# Substitutions in a minibinder against a Phytoplasma integrase domain protein

The target was an integrase catalytic domain-containing protein from Phytoplasma, possibly a single domain of it. Its binding site combined exposed hydrophobic side chains with acidic and basic ones, and the binder was a three-helix design of 64 residues.

Target sequence: MQYYTEEMILNRQFLNLAKNMKATRPHQILCGGITEVYYQDKVLYVSVVLDTYSRKILAYYVSDYEGAPLIIDTIDKLNVFENDCIFHSYLKFPYYKLDVEEILETKNLIQSFEDRQGIQKGKSSPCTYLTSFFSSFKCECIYYGIPNPRTISKKVMIEAICKYMSYYNLERMHSSLNYATPDAFEKNILKS

Starting binder: GVKLTKSARRKLRRLQREQAPPVEAPQASGEDVTAAEYLAAYLRDSTDPDDRQIYAFLRDLMAP

Folding the sequences together gives this model.
Amino acid sequence: MQYYTEEMILNRQFLNLAKNMKATRPHQILCGGITEVYYQDKVLYVSVVLDTYSRKILAYYVSDYEGAPLIIDTIDKLNVFENDCIFHSYLKFPYYKLDVEEILETKNLIQSFEDRQGIQKGKSSPCTYLTSFFSSFKCECIYYGIPNPRTISKKVMIEAICKYMSYYNLERMHSSLNYATPDAFEKNILKS
Amino acid sequence: GVKLTKSARRKLRRLQREQAPPVEAPQASGEDVTAAEYLAAYLRDSTDPDDRQIYAFLRDLMAP
Repeated sequence: MQYYTEEMILNRQFLNLAKNMKATRPHQILCGGITEVYYQDKVLYVSVVLDTYSRKILAYYVSDYEGAPLIIDTIDKLNVFENDCIFHSYLKFPYYKLDVEEILETKNLIQSFEDRQGIQKGKSSPCTYLTSFFSSFKCECIYYGIPNPRTISKKVMIEAICKYMSYYNLERMHSSLNYATPDAFEKNILKS
Repeated sequence: GVKLTKSARRKLRRLQREQAPPVEAPQASGEDVTAAEYLAAYLRDSTDPDDRQIYAFLRDLMAP
């Protein structure tokens, strides 16, 4: 059986291993999330894995399907991490599925889930890094970047998303990274 | 960073899925104990090799 009933989910313990923690190096605490992008009367799903230390998008996948296959296709793009690394997400479909747990294990990723009640006031969470990314993505790639969302083709929309991911990692400067790009920030630390 | 063996990783998953037995936590005035702190305290004195690896992983994660 490759899925959980709601009762089985309620009876299992899903720990938040990242509560009140801040990554001190690359490849320590990662966050996964999915957002929706609308074009014409259709939807694309954009799944990402973000390194909370460097803010770098380590992997992404764009599809018209959702569920565990989308996450599996995303995680499969990651290299196997040398040391075990936290993969944090909200406790929601499809992250709690066994298929997702299995693919994460192949990459040396240890699953962590946000508290069921969400992020408490005044507390830090890896999920806030992802929320910040999706906000920038929606504003810069979609709102300002797509003048014709009602007529744009699927192919052109996916191409725009892919270009934004490259721009974000390699060209977009962040004040929180002392005005480095995510890629440059990661590379300087990994060289040490 | 800490690399867990397959055995230690499997045990950590079991610990994440099951209710942990009661453990005497450090006295902390007004502060809640996180799951990582609780598990580390639970495993601190174990001599089981898998527990030693899990403990090291949790300590590395909690290090400032």

Every structure and binding outcome described here was predicted, and none came from an experiment.

At the start, the binder's N-terminal loop ran alongside target D84, and helix 1 presented arginines to target D84, E101 and E105. Helix 2 touched target L15, while helix 3 covered a hydrophobic patch of target L17, M21, I29, I86 and I110. Each mutant was compared with the parent sequence, meaning the best design up to that point.

## Mutant 1

Changing R to G at position 13, R to Q at 17, T to S at 34 and L to M at 39 reduced predicted binding. In the parent, binder R13 formed salt bridges with target E101 and E105, and binder R17 also paired with E101. The mutant could not be placed reliably, but losing both charges was a plausible cause.

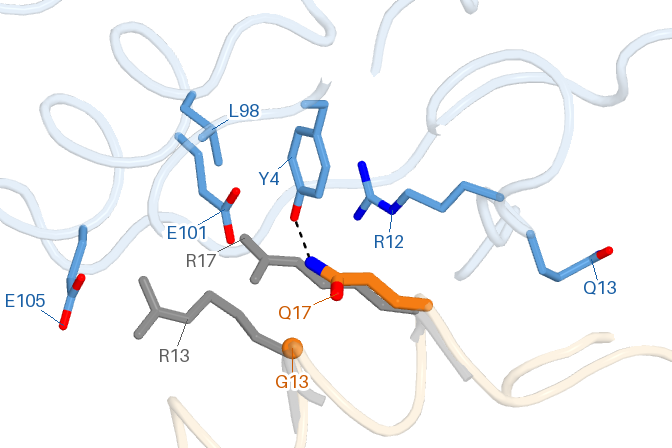
R to Q at 17 and R to G at 13 near target R12, E101 and E105, with old side chains gray, new ones orange and target residues blue. Here and below, any dashes link polar atoms that lie close in one sampled model; the discussion ignores those that don't recur across predictions.

## Mutant 2

With V to I at position 2, R to Y at 9, Q to L at 16 and T to V at 34, a much weaker binder was expected. Binder R9 had paired with target D84 and hydrogen-bonded to target N108, while binder Q16 bonded to the backbone of target Q111. No dependable pose emerged, though tyrosine lacks the charge for that pairing and leucine's side chain cannot hydrogen-bond.

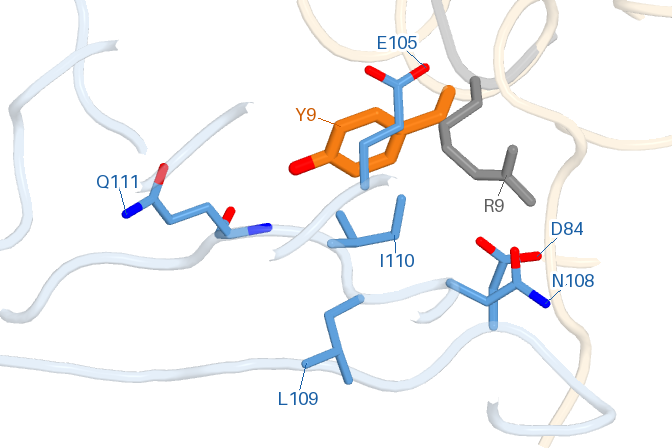
R to Y at 9, overlaid on the parent's pose, with target D84, N108 and I110.

## Mutant 3

L to Y at position 4, Q to V at 16, R to K at 17 and A to H at 35 sharply reduced predicted binding. Binder L4 had rested on target D84, and binder Q16 and A35 on target L15. Larger rings may have crowded these spots, and valine suits helices poorly, but the modelled placement was too uncertain to tell.

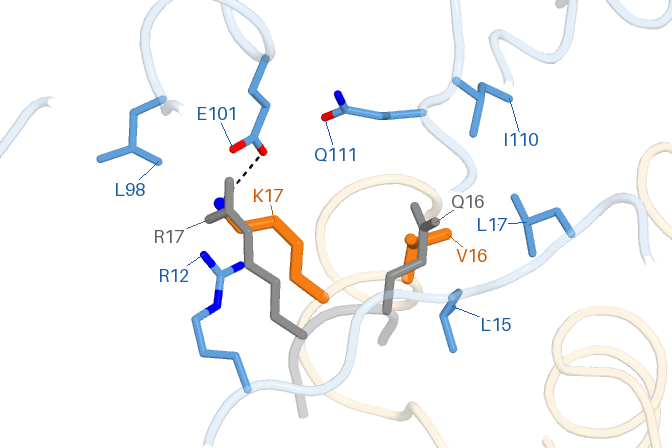
R to K at 17 and Q to V at 16 with target L15, E101 and Q111.

## Mutant 4

This mutant carried R to L at position 13, L to E at 39, F to L at 57 and L to V at 61, and predicted binding was greatly reduced. Binder F57 and L61 had covered much of the target's hydrophobic patch. Smaller side chains probably covered it less well, compounding the loss of binder R13's salt bridges, although no trustworthy pose confirmed this.

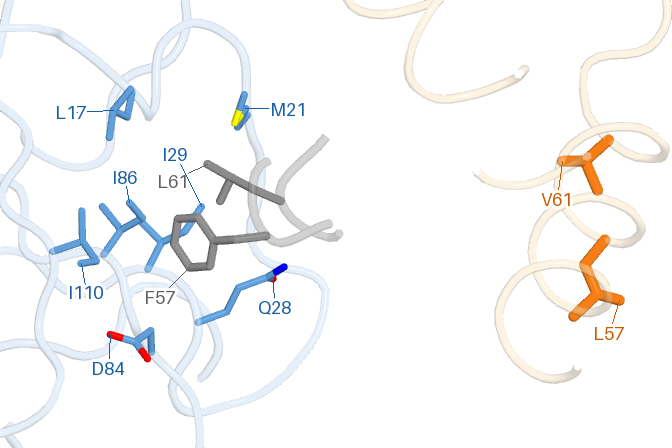
L to V at 61 and F to L at 57, overlaid on the parent's pose, with target I29, I86 and I110.

## Mutant 5

R to N at position 9, R to K at 17, T to E at 34 and D to E at 60 gave a far weaker predicted binder. Its position on the target was unresolved. Binder residues 17 and 60, previously paired with target E101 and R25 respectively, kept their charges, so losing the arginine facing target D84 was a reasonable suspect.

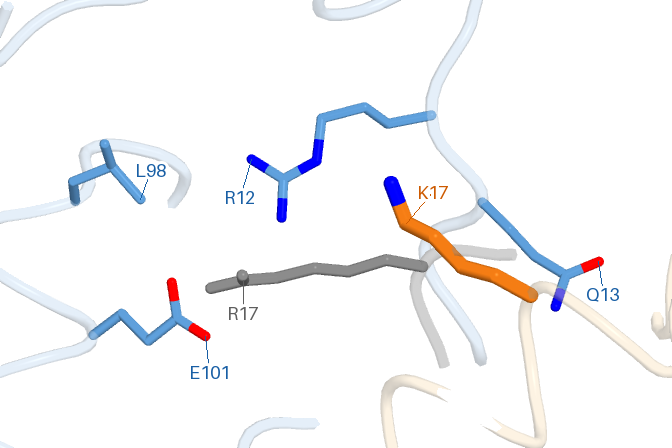
R to K at 17, overlaid on the parent's pose, with target R12 and E101.

## Mutant 6

After R to F at position 9, Q to M at 16, R to G at 17 and D to G at 60, predicted binding was steeply reduced. The substitutions removed salt-bridge partners of target D84, E101 and R25 and put flexible glycines into two helices. Either effect could explain why no convincing complex was found.

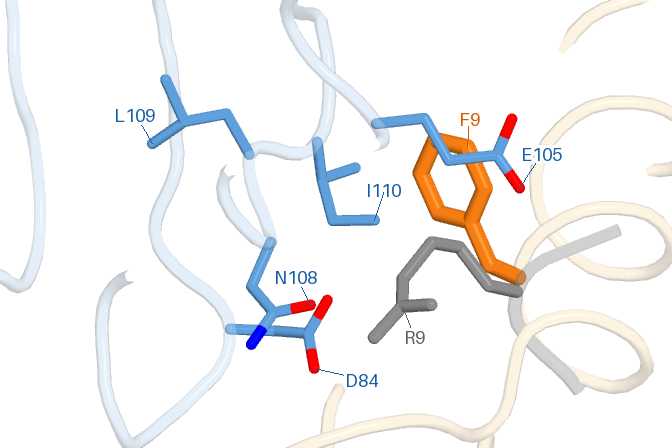
R to F at 9, overlaid on the parent's pose, with target D84, N108 and I110.

## Mutant 7

Combining V to R at position 2, K to N at 3, R to Q at 17 and T to N at 34 strongly reduced predicted binding. Binder V2 had bonded to target D84 through backbone alone, binder K3 only grazed the target, and binder T34 lay against target K19. The mutant had no reliable pose, and even with binder R17's salt bridge removed, the contacts did not explain so large a drop.

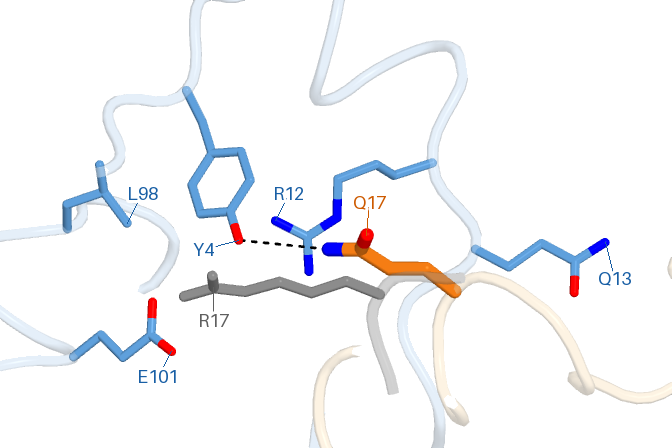
R to Q at 17 with target R12, Q13 and E101.

## Mutant 8

L to M at position 4, P to A at 22, E to F at 24 and I to V at 54 greatly improved predicted binding. Binder M4 kept the backbone hydrogen bond to target D84 and reached target I110. Binder F24 settled on target L15, where glutamate had made no lasting contact.

Binder A22 and V54 had no steady partners, although removing a proline may have regularized helix 1. Together these changes apparently outweighed losses that included the salt bridge to target E105 and the hydrogen bond to target Q111. No substitution could be credited alone, and all four entered the parent sequence.

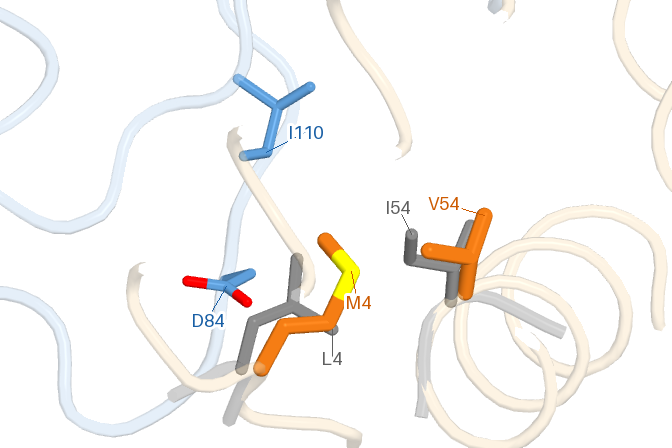
L to M at 4 and I to V at 54 with target D84 and I110.

## Mutant 9

With K to R at positions 6 and 11, P to A at 26 and D to R at 45, a stronger binder was expected. None of these residues consistently touched the target, before or after. Elsewhere, binder R13 regained its salt bridge to target E105 while leaving target F14, and binder A20 met target L15. The benefit seemed indirect, perhaps from removing another proline from helix 1. This mutant became the parent sequence.

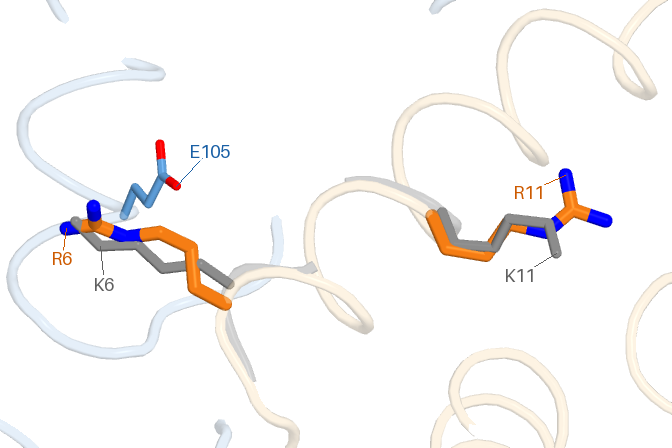
K to R at 6 and 11 with target E105.

## Mutant 10

R to K at position 13, V to I at 23, F to I at 57 and L to D at 61 left predicted binding greatly reduced. Binder L61 had nestled among target L17, I29 and I86. Burying a carboxylate there would be costly, as might losing binder F57's ring, but the mutant could not be placed with confidence.

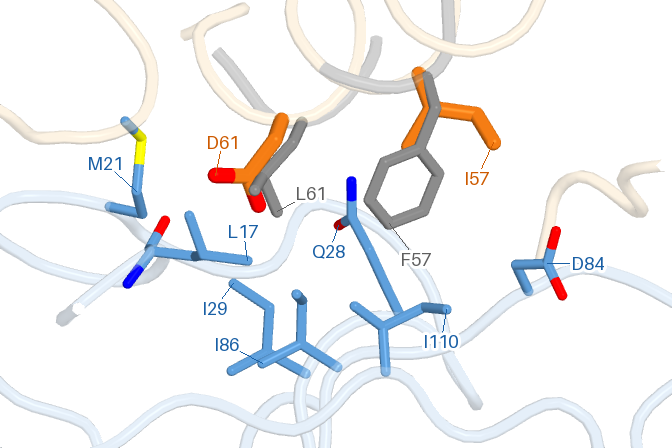
L to D at 61 and F to I at 57, overlaid on the parent's pose, with target L17, I29, I86 and I110.

## Mutant 11

The mutant with K to H at position 3, Q to W at 16, R to Y at 17 and A to E at 35 was expected to be a weaker binder. Binder W16 spread over target Q13, F14 and L15, and binder E35 paired with target K19 but approached the like-charged target D115. Meanwhile binder R13 lost its bridge to target E105, and binder A20 left target L15. The new contacts apparently did not repay those losses.

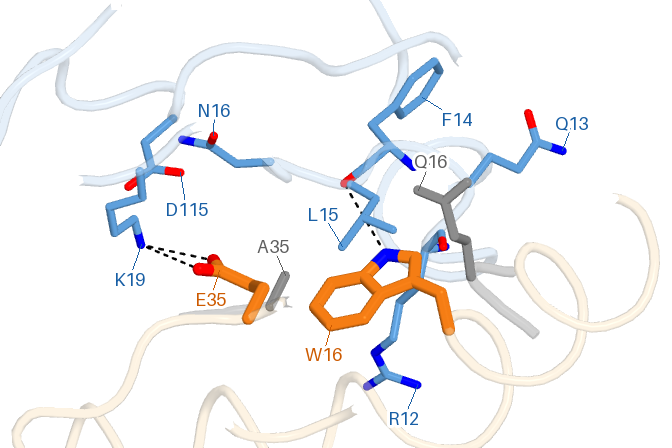
Q to W at 16 and A to E at 35 with target F14, L15, K19 and D115.

## Mutant 12

Substituting R to K at position 13, P to D at 21, A to L at 36 and F to Y at 57 reduced predicted binding. Binder K13 kept both salt bridges, and binder L36 reached target L17 and M21. However, binder Y57 lost target I86, binder L61 lost target L17 and I29, and binder D21 lost proline's contact with target R12. The added hydroxyl may have unsettled helix 3 on its nonpolar patch.

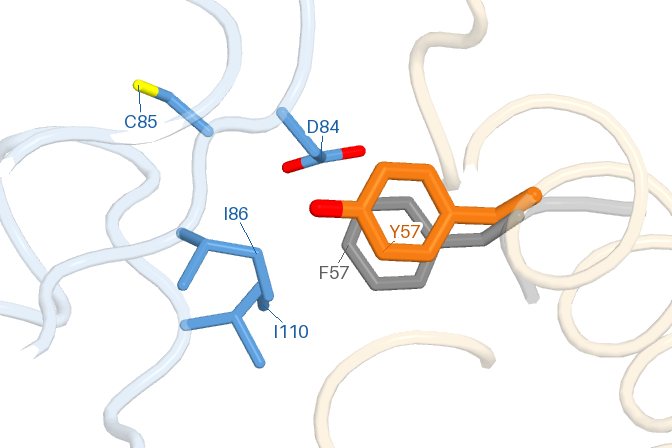
F to Y at 57 with target D84, I86 and I110.

## Mutant 13

R to K at position 6, E to D at 18, D to E at 32 and A to P at 36 left predicted binding essentially unchanged. Binder P36 gained packing against target L17 and M21, while binder E32 gave up aspartate's salt bridge with target K123. Gains and losses may have cancelled, and the parent sequence was retained.

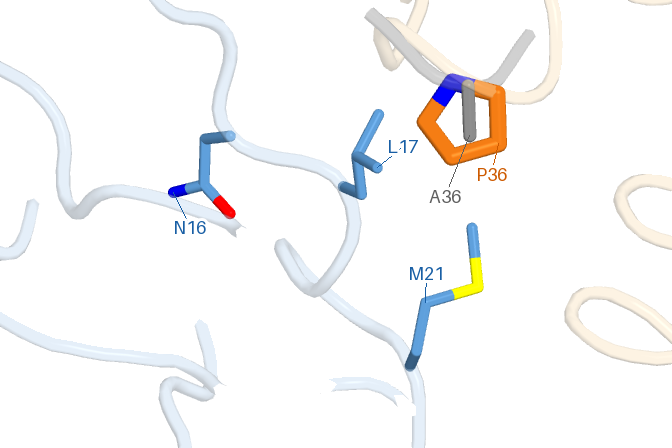
A to P at 36 with target N16, L17 and M21.

## Mutant 14

Following V to I at position 2, R to M at 9, F to D at 24 and T to W at 34, predicted binding was much reduced. Binder M9 still touched target N108 and I110 but lacked arginine's salt bridge and hydrogen bond. Binder F24 had by now shifted onto target N11, a contact that aspartate did not keep. Binder I2 preserved its backbone bond, and binder W34 met target N20 instead of K19. The losses at 9 and 24 seemed the likeliest causes.

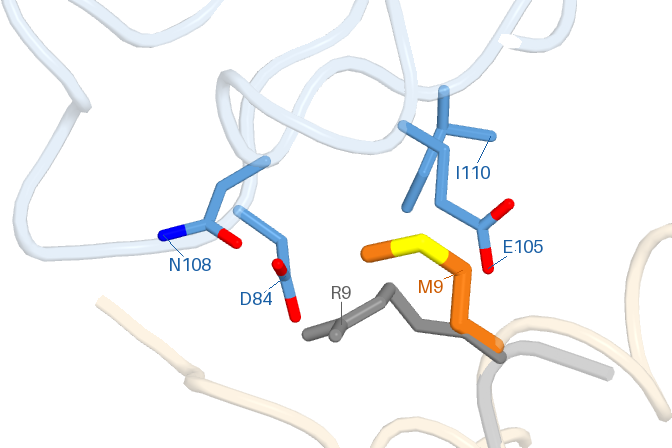
R to M at 9 with target D84, N108 and I110.

## Mutant 15

F to M at position 57, D to Q at 60, L to I at 61 and A to S at 63 produced a much weaker predicted binder. Binder M57 merely brushed target D84 and I110, binder Q60 lost the salt bridge to target R25, and binder I61 traded target I29 for M21. Helix 3 probably fitted less snugly as a result.

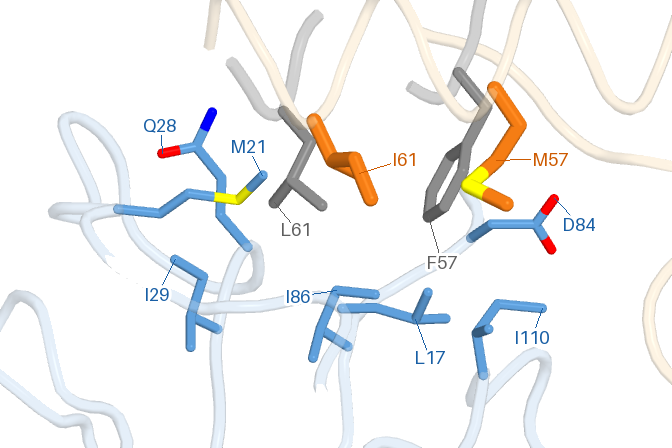
L to I at 61 and F to M at 57 with target M21, I29, I86 and I110.

## What the predictions favored

The best design was mutant 9, which also carried the substitutions of mutant 8 and was predicted to bind far better than the start.

Final binder: GVKMTRSARRRLRRLQREQAPAVFAAQASGEDVTAAEYLAAYLRRSTDPDDRQVYAFLRDLMAP

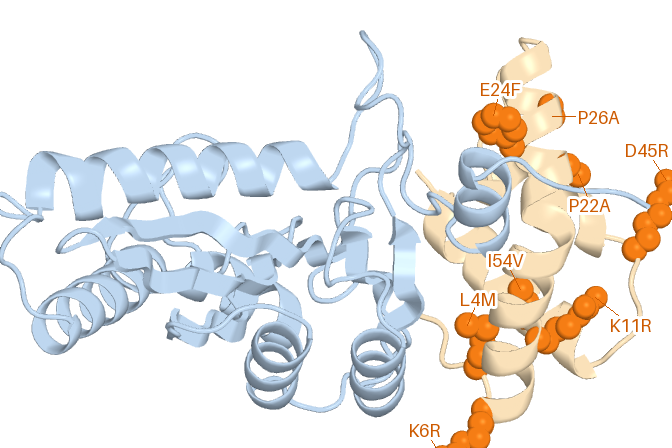
The final complex, with the target pale blue, the binder pale orange and side chains differing from the start as orange spheres.

Because substitutions came in groups, preferences at single positions remained inferences. The predictions favored positive charge facing the target's acids: binder R9 at target D84, and binder R13 at target E101 and E105. They also favored binder F57 and L61 on the hydrophobic patch around target I86, flanked by binder D60 paired with target R25.

Supporting features of the best model were backbone hydrogen bonds from binder positions 2 and 4 to target D84, nonpolar side chains at binder 4 and 24, close packing around target L15, and alanine in place of proline at binder 22 and 26. The changes to avoid, according to the predictions, were neutralizing binder positions 9, 13 or 60, putting an acid at 24, and making 57 or 61 smaller, differently branched or more polar.